# Sequence changes in an antibody Fv modelled against a YlxR family protein

The target was a YlxR family protein from Leptolyngbyales, and the sequence shown may be one domain of it. The binder was an antibody Fv, whose heavy and light variable chains are called HC and LC here. Residues are numbered sequentially along each chain, not by an antibody numbering scheme. Both the structures and the binding outcomes were computed from modelled complexes of target and binder; nothing was measured.

Target sequence: MKPNLRCCVSCRKIADKEDFWRIVRVYSTRTVQLDHGMGRSAYLCPTAACLQAAQKKNRLARALRVTVPETLYQVLWQRLAEDSASPRTPDPDATFPSSQASPPVQGLG

Starting binder sequence: VH: QVQLQQSGPGLVKPSQTLSLTCGISGDSVSDSYLFWNWLRQSPSRGLEWLGRTYYSSKWQNDYAVSMKSRITINPDTSRNQFSLQLNSVTPEDTAVYYCARMSLSDDPDGTMALDVWGRGTLVTVSS VL: QSVLTQPPSASGTPGQRVTISCSGSSSNIGDLDVNWYQQVPGKPPKLLIYYNDKRASGVSDRFSGSKSGTSASLAISGLQSEDEADYYCEAVDLSLGSMVFGGGTKLTVL

In the starting model, the heavy chain covered the target's Ser10 to Lys13 stretch and the helical residues around Ala49 to Lys57. HC Leu104, in CDR-H3, was buried against Ser10, Cys11, Ala49, Cys50 and Ala53 of the target. HC Tyr33 lay on Ala49 and hydrogen-bonded to Gln52. The light chain sat over target residues Arg6, Cys7, Arg12 and Ile14, and reached Arg40 and Arg59. Much of this surface was basic, and binder acids answered it: HC Asp62 paired with Lys13, HC Asp106 with Lys56, and LC Glu90 with Arg12. Each step below was compared with the parent sequence, meaning the best design up to that point.

## 1. LC Asp33Glu

The first swap lengthened an acid in CDR-L1. In the parent sequence, LC Asp33 formed a salt bridge with the target's Arg59. Toward the target, the Asp33Glu variant was predicted to be neither stronger nor weaker, and it was not carried forward. Glu33 lost the salt bridge and only grazed Arg12, while the backbone of LC Tyr51 gained a hydrogen bond to Arg62. That new bond may have offset the lost charge pairing.

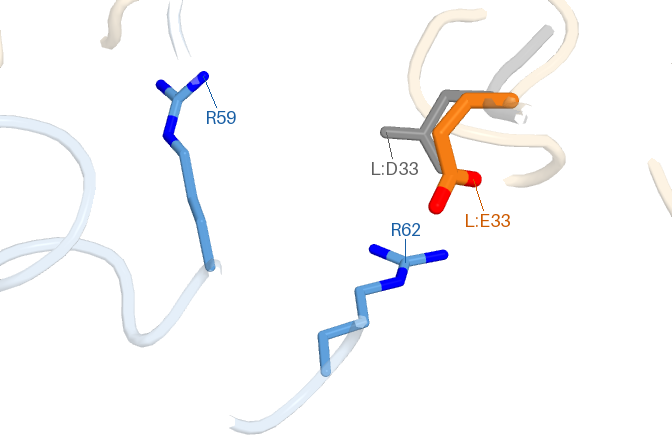
Close-up of LC Asp33Glu with target residues Arg59 and Arg62; the old side chain is gray, the new one orange and the target's residues blue. In every panel, a dashed line is a polar contact in that particular model; the discussion ignores those that don't recur across predictions.

## 2. HC Ser32Leu

This swap put a larger, apolar side chain in CDR-H1, where HC Ser32 made only marginal contact with the target's Ala49. Predicted binding strength for the Ser32Leu variant was level with that of the parent sequence, which stayed in place. Leu32 touched Ala49 just as lightly. Elsewhere, LC Asp33 moved its salt bridge from Arg59 to Arg62. The likely reason for the small effect is that position 32 lay at the margin of the interface.

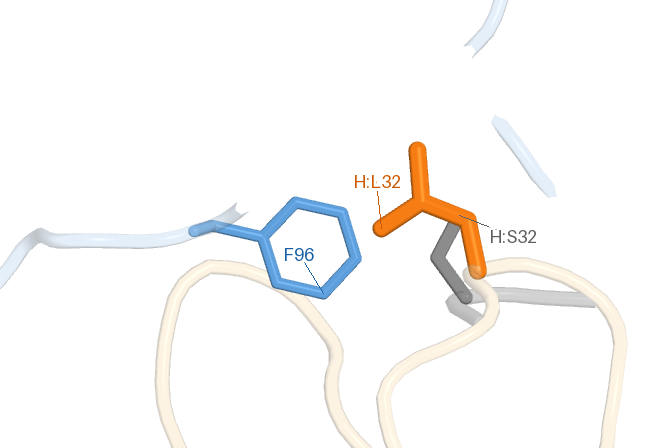
Close-up of HC Ser32Leu, with the old binder laid onto the new pose and target residue Phe96 drawn.

## 3. LC Asp33Pro

The step returned to LC Asp33 and its salt bridge with the target's Arg59, this time replacing the acid with proline. Asp33Pro was predicted to render the binder more potent than the parent sequence, and it became the new parent. Pro33 itself did little more than brush Arg12. New backbone hydrogen bonds appeared from HC Gly110 to Arg59, HC Met112 to Arg12 and LC Tyr51 to Arg62. Together with the first step, this suggests that the acid at position 33 was dispensable, though the contacts do not show how proline brought about the gain.

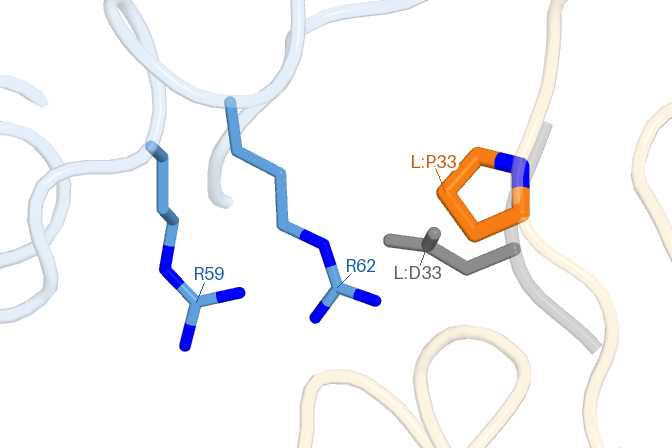
Close-up of LC Asp33Pro with target residues Arg59 and Arg62.

## 4. HC Phe35Tyr

HC Phe35, in CDR-H1, packed against the target's Cys11. The swap kept the aromatic ring and added a hydroxyl group. The complex with the Phe35Tyr variant was predicted to bind more tightly than the parent sequence, and the swap was carried forward. Tyr35 still packed on Cys11, with no other change in contacts. The added polarity may have helped, but the contacts alone do not explain the improvement.

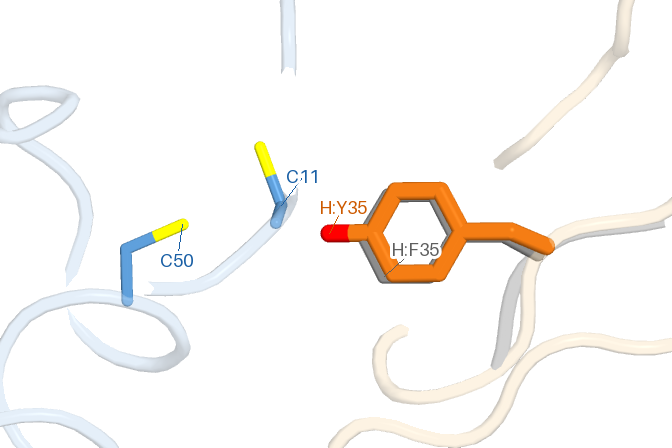
Close-up of HC Phe35Tyr with target residues Cys11 and Cys50.

## 5. HC Ser32Thr

HC Ser32, still barely in reach of the target's Ala49, was exchanged for threonine, a slightly larger side chain that keeps the hydroxyl. The variant was predicted to be neither a stronger nor a weaker binder, and the parent sequence was retained. Thr32 made the same faint contact with Ala49. As with leucine, a side chain so far out probably had little to act on.

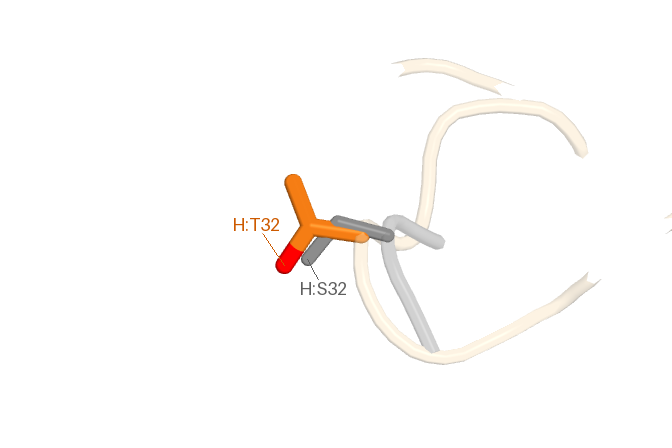
Close-up of HC Ser32Thr, where no target residue is close enough to be drawn.

## 6. LC Tyr51Gln with LC Glu90Asp

Two light-chain swaps were made together. LC Tyr51, in CDR-L2, packed on the target's Arg62 and hydrogen-bonded to it through its backbone; LC Glu90, in CDR-L3, formed a salt bridge with Arg12. Predicted binding strength for the double variant was far lower than for the parent sequence, so neither swap was kept. Gln51 retained the backbone bond but lost the packing, whereas Asp90 retained its salt bridge. Loss of the aromatic surface may have contributed, but the pair does not separate the two effects.

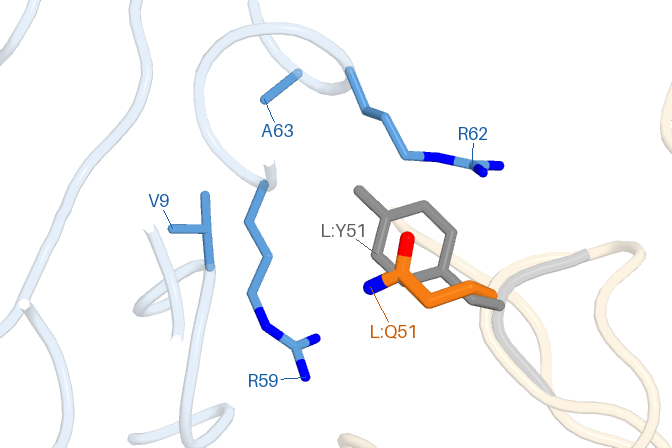
Close-up of LC Tyr51Gln with target residues Val9, Arg59, Arg62 and Ala63.

## 7. HC Tyr33Phe with LC Leu94Ala

HC Tyr33 packed on the target's Ala49 and hydrogen-bonded to Gln52, while LC Leu94 packed on Leu5 and Arg6. One swap removed a hydroxyl; the other cut back an apolar side chain. Together they were predicted to render the binder much less potent than the parent sequence, and they were dropped. Phe33 packed on Ala49 and Gln52 without the hydrogen bond, Ala94 kept only a slight touch on Leu5, and HC Asp106 lost its salt bridge with Lys56. Lost polarity and lost apolar bulk are both plausible causes, and neither can be singled out.

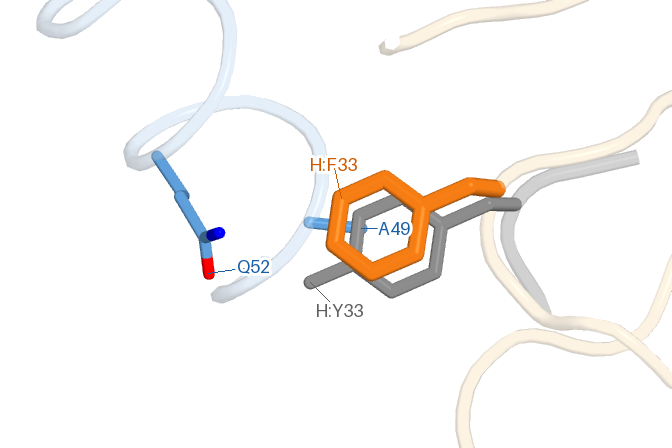
Close-up of HC Tyr33Phe with target residues Ala49 and Gln52.

## 8. LC Val92Ile with LC Gly97Leu

Both swaps enlarged CDR-L3 residues. LC Val92 packed on the target's Cys7, Arg12 and Ile14, and LC Gly97 lay at the edge of Leu5 and Ile14. The complex with the double variant was predicted to bind far less tightly than the parent sequence, which was kept. Ile92 held the same contacts and Leu97 gained packing on Leu5, so the contacts do not account for the decline. Added bulk in a confined area is one possible reason.

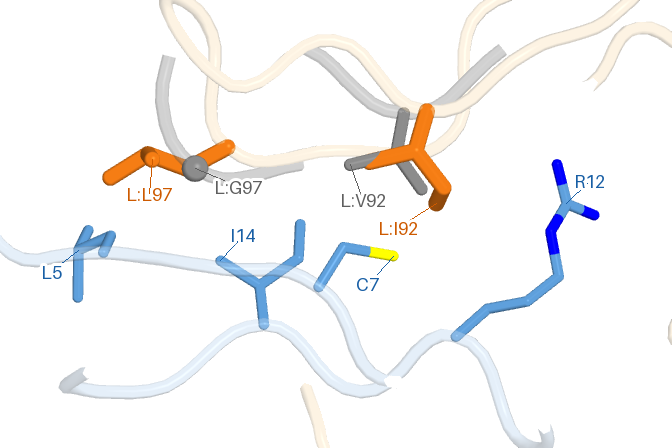
Close-up of LC Val92Ile and LC Gly97Leu with target residues Leu5, Cys7, Arg12 and Ile14.

## 9. LC Met99Leu

LC Met99, in CDR-L3, lightly touched the target's Arg12 and Ile14, and was exchanged for another apolar residue. Toward the target, the variant was predicted to be neither stronger nor weaker, and it was not adopted. Leu99 packed on Arg12. The similar character of the two side chains probably explains the small effect.

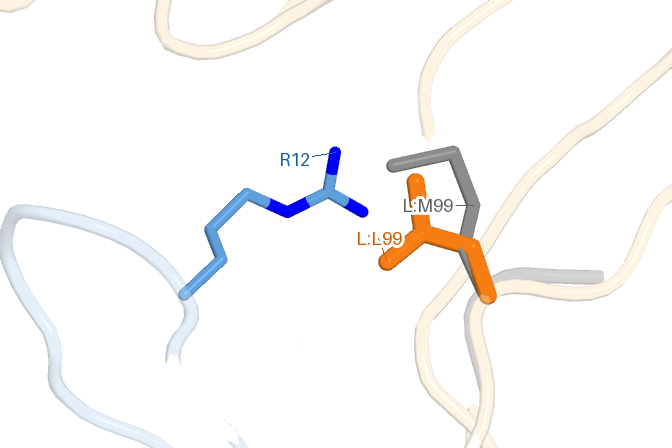
Close-up of LC Met99Leu with target residue Arg12.

## 10. HC Tyr35Asp with LC Leu94Val

HC Tyr35 packed on the target's Cys11, and LC Leu94 on Leu5 and Arg6. The first swap replaced an aromatic ring with an acid; the second shortened an apolar side chain. Predicted binding strength was far lower than for the parent sequence, which remained unchanged. Neither new residue could be placed reliably in the model, so its contacts are uncertain. Losing the ring at HC 35 may have been costly, but the joint change leaves the shares unresolved.

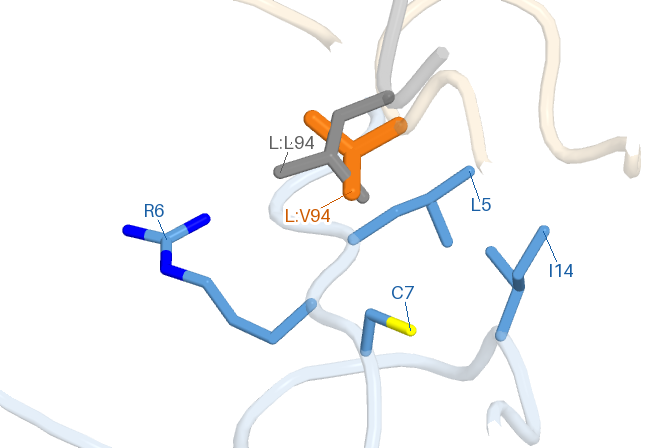
Close-up of LC Leu94Val with target residues Leu5, Arg6, Cys7 and Ile14.

## 11. HC Met112Ser with LC Lys54Glu

HC Met112, in CDR-H3, packed on the target's Cys11 and Arg12 and made a backbone hydrogen bond to Arg12. LC Lys54, in CDR-L2, placed its positive charge near that of Arg62. The two swaps were predicted to render the binder more potent than the parent sequence, and both were carried forward. The Ser112 side chain hydrogen-bonded to the backbone of Ser10, and the residue kept its backbone bond to Arg12. Glu54 formed a salt bridge with Arg62. Replacing repulsion with attraction is a likely contributor, although the swaps were not tested apart.

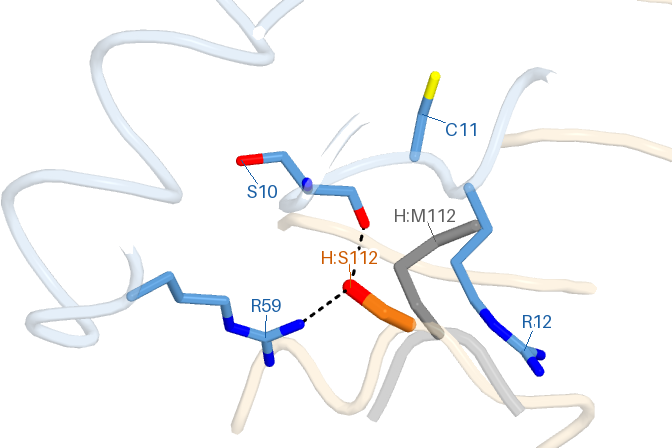
Close-up of HC Met112Ser with target residues Ser10, Cys11, Arg12 and Arg59.

## 12. LC Leu96Ile

LC Leu96, in CDR-L3, had no steady contact with the target, and the swap exchanged it for an apolar residue of the same size. The variant complex was predicted to bind as tightly as the parent sequence, which was retained. Ile96 made no steady contact either, which fits the lack of effect.

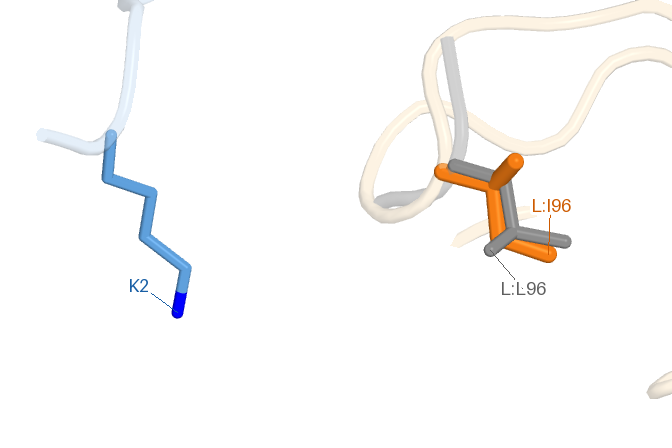
Close-up of LC Leu96Ile with target residue Lys2.

## 13. HC Arg52Phe with HC Tyr54Asp

Both swaps fell in CDR-H2. The HC Arg52 side chain hydrogen-bonded to the backbone of the target's Cys11, and HC Tyr54 hydrogen-bonded to Lys13. Toward the target, the double variant was predicted to be the weaker binder, and it was set aside. Phe52 packed on Lys13, but Asp54 found no steady partner, and HC Asp62 lost its salt bridge with Lys13. The loss of polar contacts probably mattered, though it cannot be assigned to either swap.

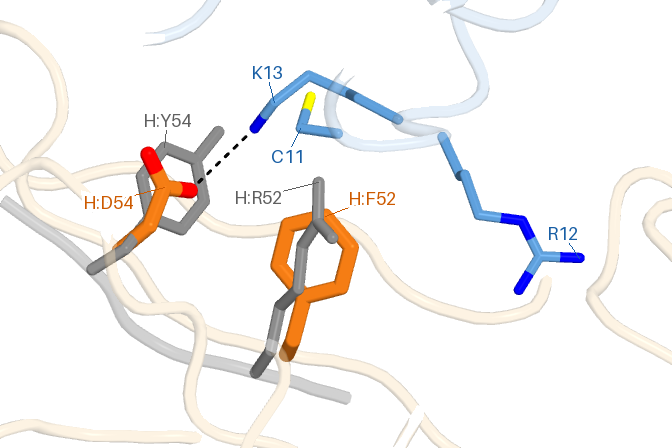
Close-up of HC Arg52Phe and HC Tyr54Asp with target residues Cys11, Arg12 and Lys13.

## 14. LC Asn52Gln

LC Asn52, in CDR-L2, sat at the fringe of the target's Arg62. The swap lengthened the side chain but kept its amide. Predicted binding strength was level with that of the parent sequence, and the swap was not carried forward. Gln52 remained at the same fringe, and its unchanged chemistry is consistent with the result.

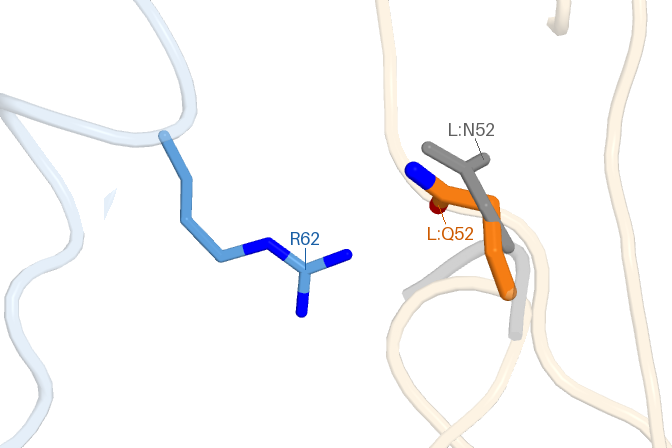
Close-up of LC Asn52Gln with target residue Arg62.

## 15. HC Met102Lys

HC Met102, in CDR-H3, packed on the target's Cys11. The swap replaced this apolar side chain with a positively charged one. Met102Lys was predicted to render the binder far less potent than the parent sequence, and it was rejected. Lys102 hydrogen-bonded to the backbone of Cys11 but brought its charge close to Arg12. The modelled pose shifted, and hydrogen bonds from HC Tyr54, Gly110 and Ser112 were lost. Charge repulsion is the likely reason.

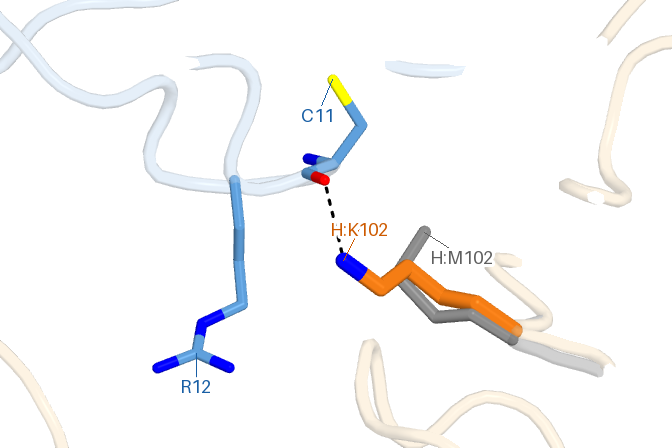
Close-up of HC Met102Lys with target residues Cys11 and Arg12.

## 16. LC Gly97Trp

LC Gly97, which skimmed the target's Leu5 and Ile14, was exchanged for tryptophan, the largest side chain. The complex with the variant was predicted to bind less tightly than the parent sequence, which was kept. Trp97 packed on Lys2, Leu5 and Ile14, yet the backbone hydrogen bond from HC Ser112 to Arg12 disappeared. The added bulk may have disturbed the neighbouring fit.

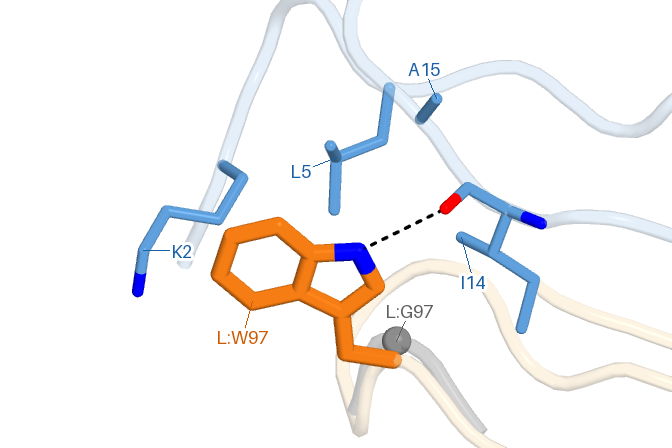
Close-up of LC Gly97Trp with target residues Lys2, Leu5, Ile14 and Ala15.

## The final design

The best design overall was the parent sequence left after step 11, carrying LC Asp33Pro, HC Phe35Tyr, HC Met112Ser and LC Lys54Glu. It was predicted to bind far more strongly than the starting design.

Final binder sequence: VH: QVQLQQSGPGLVKPSQTLSLTCGISGDSVSDSYLYWNWLRQSPSRGLEWLGRTYYSSKWQNDYAVSMKSRITINPDTSRNQFSLQLNSVTPEDTAVYYCARMSLSDDPDGTSALDVWGRGTLVTVSS VL: QSVLTQPPSASGTPGQRVTISCSGSSSNIGDLPVNWYQQVPGKPPKLLIYYNDERASGVSDRFSGSKSGTSASLAISGLQSEDEADYYCEAVDLSLGSMVFGGGTKLTVL

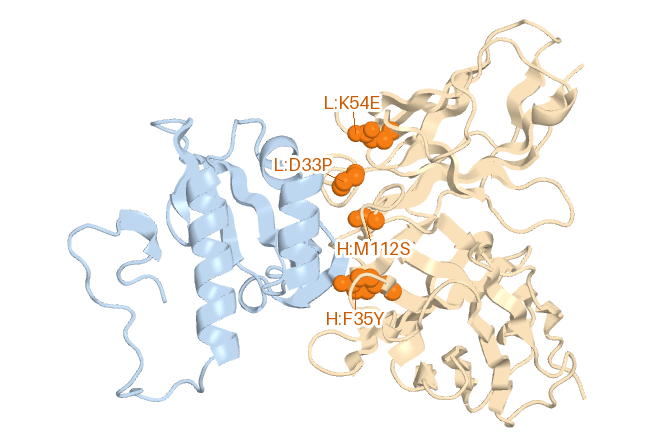
The whole final complex, with the target in pale blue, the binder in pale orange and the side chains that differ from the start shown as orange spheres.

## What this target wants from a binder

The predictions favored acids facing the target's basic residues. HC Asp62, HC Asp106 and LC Glu90 filled this role at Lys13, Lys56 and Arg12, and LC Glu54 at Arg62, although Glu54 was tested only alongside HC Met112Ser. Not every acid was needed: at LC 33, glutamate matched aspartate and proline surpassed it.

Around Cys11, the predictions favored an apolar residue at HC 102, where lysine was strongly disfavored, and tyrosine over phenylalanine at HC 35. HC Leu104 made the broadest apolar contact but was never varied. A small polar residue at HC 112 appeared in an improved pair, so its own share is unknown.

Tyrosine at HC 33 and LC 51, leucine at LC 94, and the HC Arg52 and Tyr54 pair are best retained, with the caution that they were changed only in combinations. Bulk at LC 97 is best avoided: tryptophan alone was unfavorable, and leucine appeared in a poor pair. The swaps tried at HC 32, LC 52, LC 96 and LC 99 made little predicted difference, so these positions offer freedom for similar changes but little evident leverage on binding.